The binder covers a patch of a bacterial antibiotic acetyltransferase where a proline-containing loop lies beside short strands and a helix near the C-terminus. The binder is a nanobody, numbered sequentially along its chain, as is the target. All structures here are models, so every effect on binding is computed rather than measured.

Target: MLLKEYLKRWMWFKKKVKVMPGTIINGNTTIGFNSYVGYNCIISWSTIGNYVSIANNVNIGHGEHLTNDISTNVFFYKDKSVLTQLPIVIEDDVWIGTGAIILRGLKVGRGAIIGAGAVVTKDVPPYAIVVGVPARILRYRFDSSCILNIEKTSWWNLDVDEANKVIEKLREENIE

Starting nanobody: EVQLVESGGGLVQAGGSLRLSCVASGITIGDHLLAWYRQPPGNERDWVATILLSSTYYADSVKGRFTVSRDNAKNTLYLQMNSLEPEDTATYYCWDQADNIWGQGTLVTVSS

Modelled complex:
């Protein structure tokens, strides 16, 4: 086991990040505090926020080849870094269902839900639920006034105890 | 009462640019989740772009070519559309998710 892998696991521990066995975290991927990554995921070149929940067998940011060159083989590319360009952003409080695939260069908005088995080919708006292949917006979790009230608190930047107090207050204000 | 009024549509050659505006009344747009949708002729309404506070999100077909923004002082949402293609031809609508209110739309036609 490489020293870099030990240091990575220590940083996750300090942030209360849980990464389950069989999962590979590549590149300059960062994971925010209180986030969970399930079994057998492959995640590359991603900035992952706080309180993110990633289920099992999720693939994020795998390499992509050019579609507009004569050849699709990287042997002929002048700049091989094209395979890993276009980083991915997974914002806070996102839930990604089992078996989802998220392509490179995308932003998944705060509080969004990615349905199991979905193939995400475009940005996902905050608080949207997307499903299918290719993924489409099924609905939003809340109306915009509720979303705005949630967003003004910035609760995902708080530790669990403080976040819970804020969330309980939001529940009382948004019961319908 | 919330009202959204789109403008800035028209006929443009492929490769051209347009800037759409959506003027809101009855709300302060800086606080709302606002989006642009488009309805191509004979097709369903498709999501284009969303803005929430300082964050922006785009459909793949427009990412890098379109930019959503807003001017809180003018209570106006914008869509800057560059490198237009014939496939961008549609009626463009702004949408306020909170009140589920749509504007009446502005037609954009991109000729080859």
């Amino acid at each position: 086991m490489l020293l870099k892998e030990y240091l990575k696991r220590w940083m996750w521990f300090k942030k209360k990040v849980k990464v389950m066995p069989g999962t590979i975290i590549n590149g300059n991927t960062t994971i925010g505090f209180n986030s969970y990554v399930g079994y057998n995921c492959i995640i590359s070149w991603s900035t992952i926020g706080n309180y993110v929940s990633i289920a099992n067998n999720v693939n994020i940011g795998h390499g992509e080849h050019l579609t507009n060159d004569i050849s699709t083989n990287v042997f002929f590319y002048k700049d091989k870094s094209v395979l890993t360009q276009l980083p991915i952003v997974i914002e806070d409080d996102v839930w990604i269902g089992t078996g989802a695939i998220i392509l490179r260069g995308l932003k998944v908005g705060r509080g969004a839900i990615i349905g199991a088995g979905a193939v995400v080919t475009k940005d996902v708006p905050p608080y949207a639920i997307v499903v299918g292949v290719p993924a489409r917006i099924l609905r939003y979790r809340f109306d915009s006034s509720c979303i705005l009230n949630i967003e003004k608190t910035s609760w995902w930047n708080l530790d669990v105890d403080e976040a819970n107090k804020v969330i309980e207050k939001l529940r009382e204000e948004n019961i319908e | 009462e919330v009202q959204l009024v789109e403008s800035g549509g028209g006929l443009v050659q492929a490769g051209g640019s347009l800037r759409l505006s959506c003027v809101a009344s009855g709300i302060t747009i800086g606080d709302h989740l606002l989006a642009w949708y488009r309805q191509p002729p004979g097709n369903e309404r498709d999501w284009v772009a969303t803005i929430l506070l300082s964050s922006t999100y785009y459909a793949d077909s427009v990412k890098g070519r379109f930019t959503v923004s807003r001017d809180n002082a003018k209570n106006t949402l914008y869509l800057q559309m560059n490198s237009l293609e014939p496939e961008d031809t549609a009626t463009y609508y702004c949408w306020d998710q909170a009140d589920n209110i749509w504007g009446q739309g502005t037609l954009v036609t991109v000729s080859s």

The starting design is the first reference. Changes always name nanobody residues.

The first candidate combines L53K in CDR2 with Q97F in CDR3, and it ranks lower. In the reference, L53 rests against target E151, while Q97 lies on target Y140 and hydrogen-bonds to the F142 backbone. Phenylalanine cannot form that side-chain bond, a possible cost, but the model gives no reliable pose and either change could be responsible.

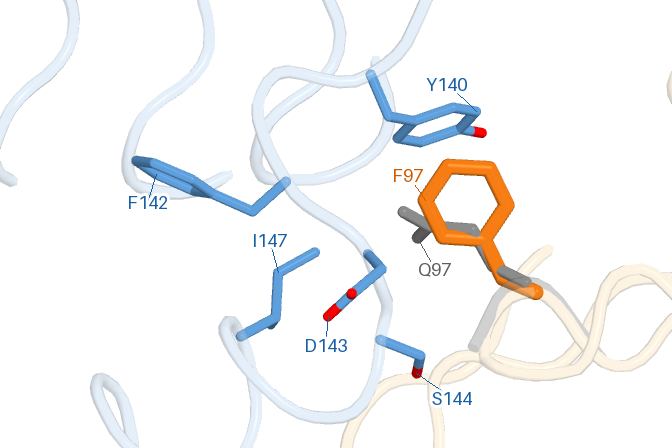
Q97F near target Y140, F142 and S144, with the old side chain gray, the new one orange and target residues blue. Here and below, any dashes link polar atoms that lie close in one sampled model; the text goes by what most predictions agree on, which may be fewer bonds.

D96E, in CDR3, outperforms the reference in silico and is carried forward. Both acids only graze target S144. Elsewhere, binder H32 meets target S144 and binder Y57 meets target D123, while binder L52 loses target E151. Any benefit seems indirect.

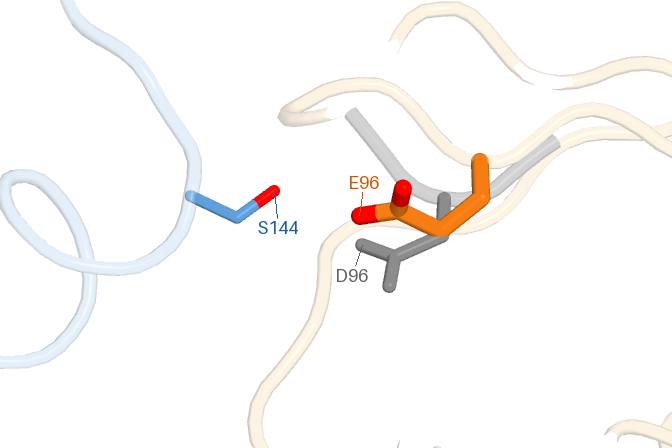
D96E beside target S144.

With Y57W in CDR2 and Q97E, computed binding drops sharply. Binder Y57 hydrogen-bonds to target E91 and nestles among K107, G109, D123, P125 and P126. Tryptophan is bulkier and lacks the hydroxyl, while glutamate at 97 would put negative charge near target D143. Either could explain why no dependable pose emerges.

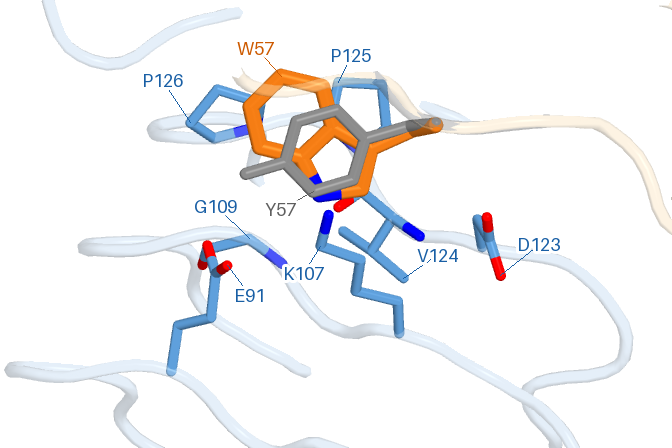
Y57W overlaid on the earlier pose, with target E91, K107, P125 and P126.

Y58F in CDR2, paired with Q97N, ranks far higher and becomes the reference. Position 58 keeps its backbone hydrogen bonds to target D123, which need no tyrosine hydroxyl. The shorter N97 retains the bond to target F142's backbone and the contact with D143, but lets go of Y140 and S144. Binder D46 gains a salt bridge to target R136, while binder D31 and A98 lose their helix contacts. These shifts do not clearly explain so large a gain, and neither change can be credited alone.

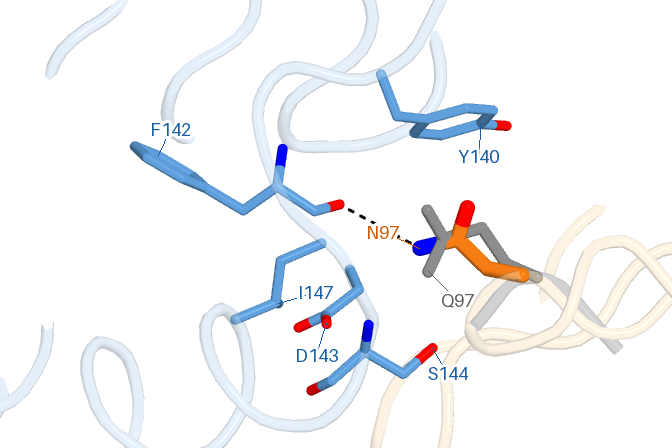
Q97N among target Y140, F142, D143 and S144.

A59Q, in CDR2, leaves computed binding about level. Alanine scarcely reaches target K122, whereas the longer glutamine lies against it, but the bridge from binder D46 to target R136 disappears. The effects may cancel, and the reference stays.

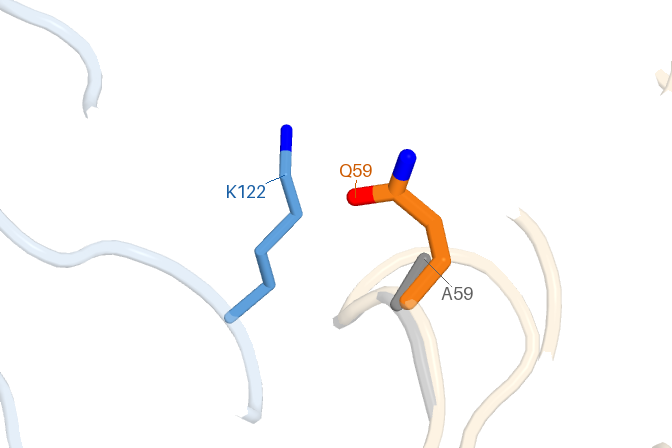
A59Q beside target K122.

The next candidate, H32L in CDR1 with L53R, is expected to be a stronger binder. Leucine keeps histidine's contacts with target S144 and L148, offering a nonpolar partner for the latter. R53 still lies along target L148 and E151 and adds a hydrogen bond to the E151 backbone, while binder D31 regains target L148. Arginine's long stem and polar tip plausibly suit this mixed helix face, though the changes are not tested separately. Both are kept.

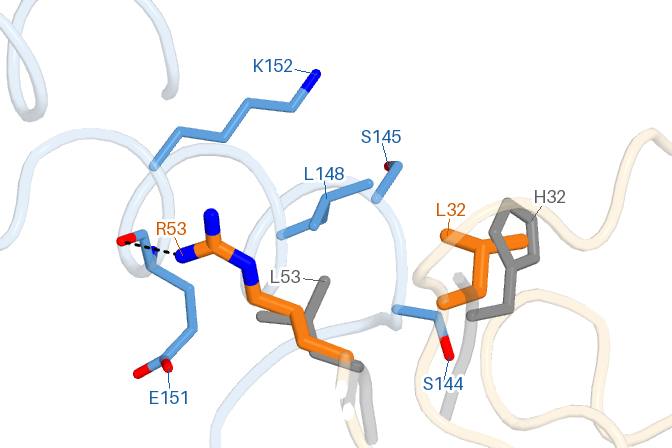
L53R and H32L along target S144, L148, E151 and K152.

L33W in CDR1, together with R53Y, is far inferior by the score. Binder L33 sits on target Y140, with its backbone bonded to S144. Tryptophan may crowd that spot, and tyrosine gives up arginine's flexible, charged tip. With no trustworthy pose, both explanations are tentative.

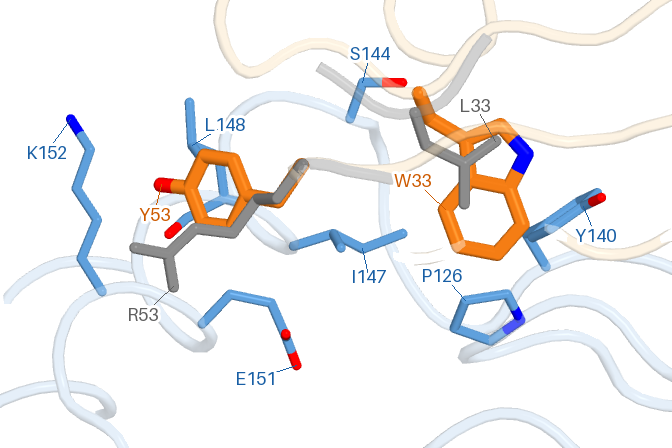
L33W and R53Y overlaid on the earlier pose, near target Y140, S144 and E151.

L52W in CDR2 and N97I together underperform badly in silico, leaving the pose uncertain. In the reference, L52 fits among target P126, Y127, I147 and E151, a space that may be too small for tryptophan. N97, now touching target Y140 again, bonds to the F142 backbone, which an isoleucine side chain cannot do.

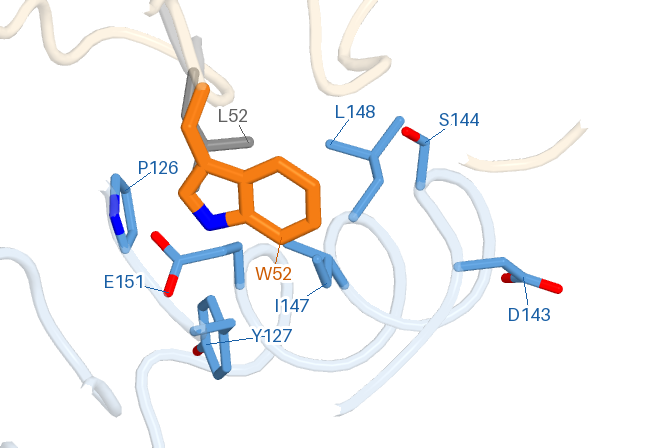
L52W overlaid on the earlier pose, among target P126, Y127, I147 and E151.

For T50I and Y57D, both in CDR2, computed binding falls steeply. Binder T50 rests on target P125, where isoleucine adds bulk. Aspartate at 57 removes the ring that covers the target's prolines and brings an acid near target E91 and D123. Both are plausible costs, but no firm pose shows which matters.

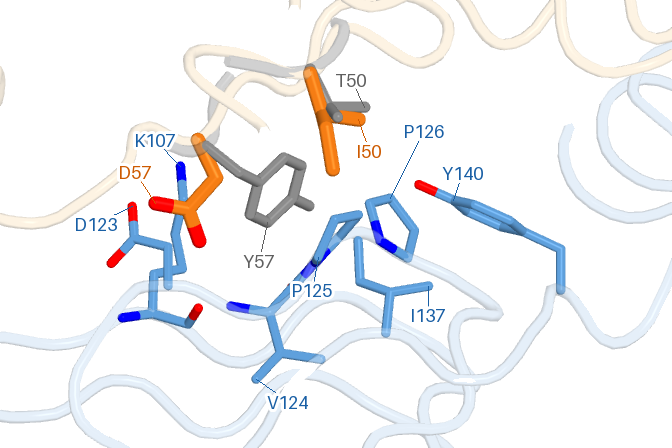
Y57D and T50I overlaid on the earlier pose, around target D123, P125 and P126.

Combining L32M with Y57L ranks far lower, and the nanobody cannot be placed reliably. Methionine is a fairly conservative substitute for the leucine on target S144 and L148. Leucine at 57 stays hydrophobic but loses the flat ring and the bond to target E91, making it the likelier, though unproven, cause.

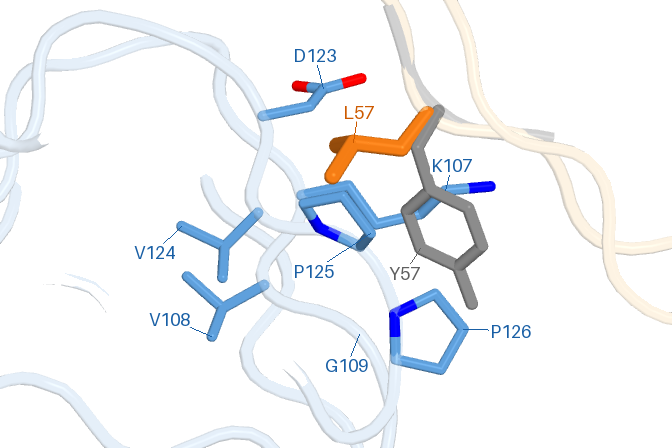
Y57L overlaid on the earlier pose, near target K107, G109, P125 and P126.

A candidate with L33I and R53S is expected to be a much weaker binder. Isoleucine branches closer to the backbone than leucine and may sit poorly on target Y140. Serine is probably too short to follow arginine along target L148 and E151. The pose is too uncertain to confirm either idea.

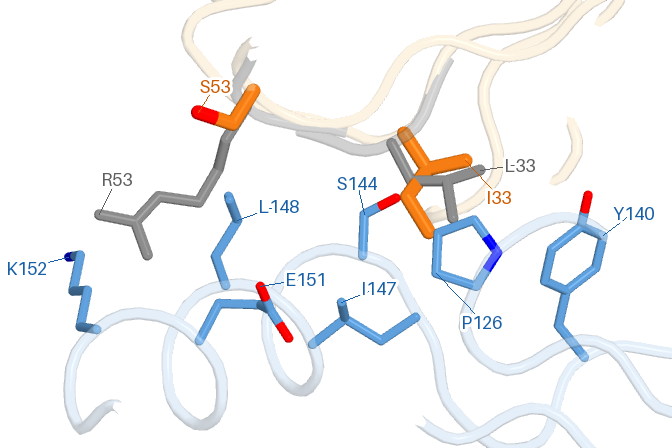
L33I and R53S near target Y140, L148 and E151.

L52A with R53P underperforms by a wide margin in silico and yields no convincing pose. Alanine would leave most of leucine's space by target P126, Y127 and I147 empty. Proline removes arginine's bond to the target helix and may distort CDR2.

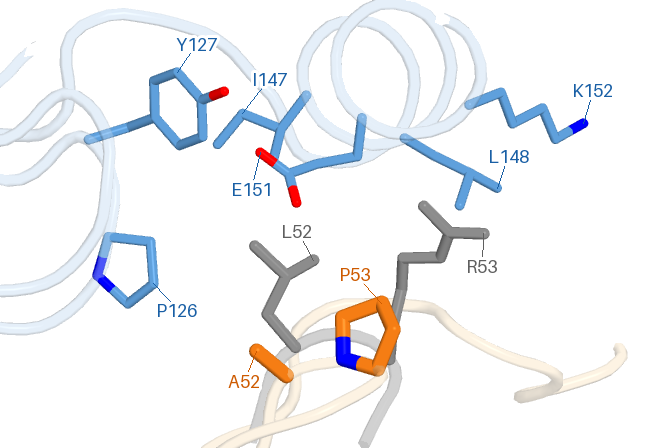
L52A and R53P facing target P126, Y127, I147 and E151.

A59T is superior by the score and becomes the reference. Threonine, like alanine, only brushes target K122, so the contacts do not explain the gain.

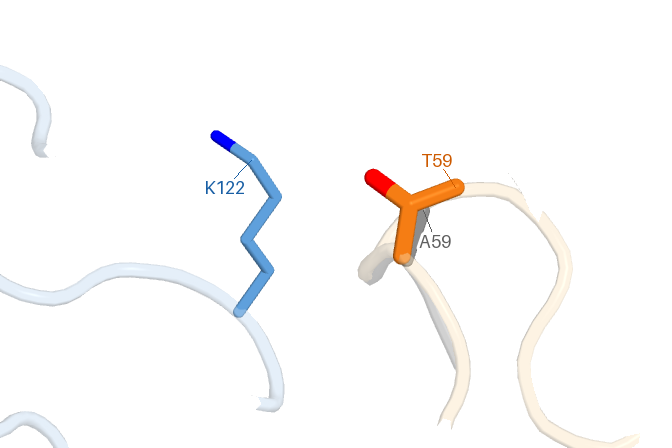
A59T beside target K122.

With L52F, computed binding goes down. The ring keeps target P126, I147 and E151 but trades Y127 for L148. Binder R53 gains a salt bridge to target E151, yet binder Y57 packs less against target E91 and binder N97 loses target Y140. The larger residue seems to nudge its neighbors out of place, so leucine stays.

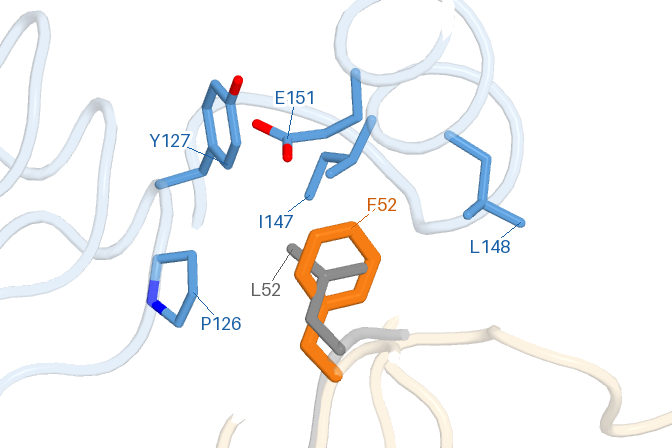
L52F among target P126, Y127, I147 and L148.

T50L ranks far lower, with no credible pose. This single change is enough to upset the modeled complex. Threonine's snug contact with target P125 may leave no room for a larger, wholly nonpolar side chain, which would also fit the earlier candidate carrying T50I.

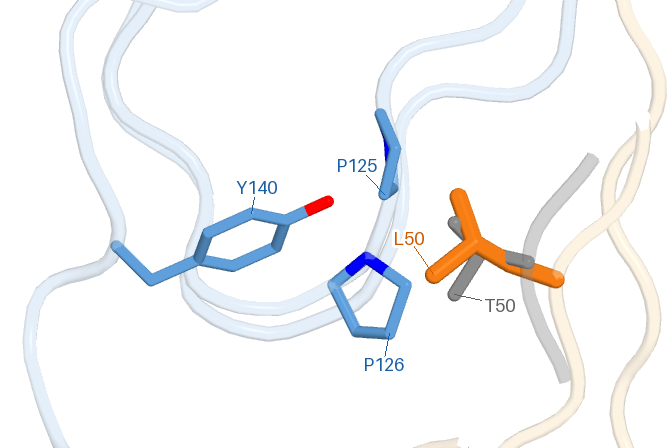
T50L near target P125, P126 and Y140.

D31N in CDR1 plus Y57R is expected to bind far more weakly, and its pose is unresolved. Asparagine preserves the size of the aspartate touching target L148. Arginine could in principle pair with target E91, but it removes the aromatic ring and puts positive charge near target K107. Position 57 is the stronger suspect, although the pairing leaves this open.

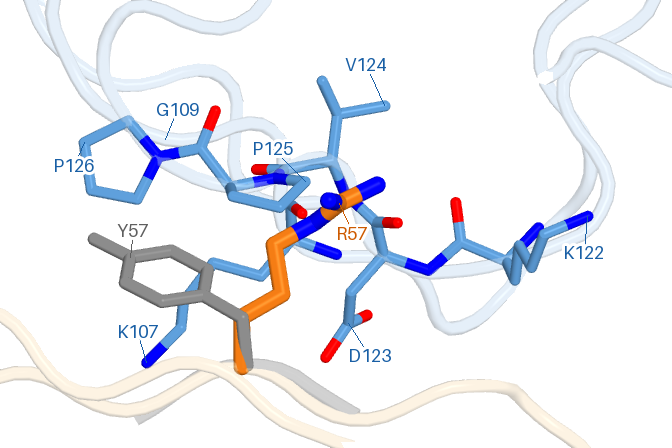
Y57R overlaid on the earlier pose, near target K107, D123, P125 and P126.

The best design overall carries H32L, L53R, Y58F, A59T, D96E and Q97N. It ranks far higher than the start, and its interface is modeled with confidence.

Final nanobody: EVQLVESGGGLVQAGGSLRLSCVASGITIGDLLLAWYRQPPGNERDWVATILRSSTYFTDSVKGRFTVSRDNAKNTLYLQMNSLEPEDTATYYCWENADNIWGQGTLVTVSS

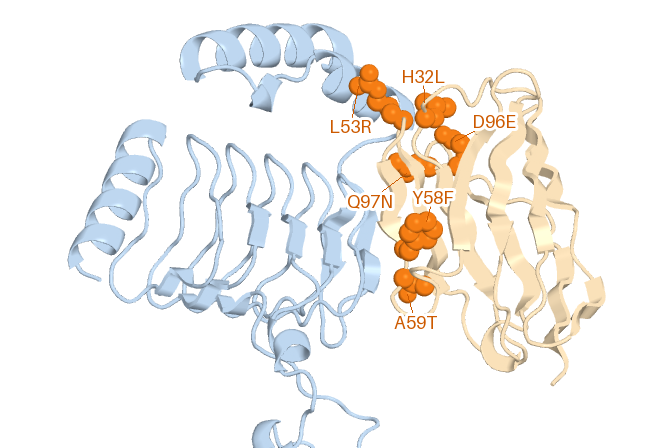
The final complex, with the target pale blue, the nanobody pale orange and side chains that differ from the start as orange spheres.

The predictions favor a close fit over the target's K122–Y127 loop, carried by CDR2 and the neighboring framework. They favor a small threonine at binder position 50 against target P125, and leucine at 52 between that loop and the helix. At 57 they favor tyrosine, with its ring on the prolines and a hydrogen bond to target E91. Every replacement there fares much worse, though always alongside another change. Binder F58 holds target D123 through its backbone, binder K63 forms a salt bridge to the same residue, and binder W47 covers target P125 and I137. These last two positions are never varied.

Toward the helix, the favored combination puts binder L33 and W95 on target Y140, a short amide at 97 on the target F142 backbone, leucine at 32 on the helix's start and arginine at 53 along target L148 and E151. Binder T59 and E96 help for reasons their contacts do not reveal. The clearest thing to avoid is extra bulk at 50 or 52. With less certainty, the predictions also argue against losing Y57, reshaping L33, shrinking 52 and 53, or placing a nonpolar or acidic side chain at 97.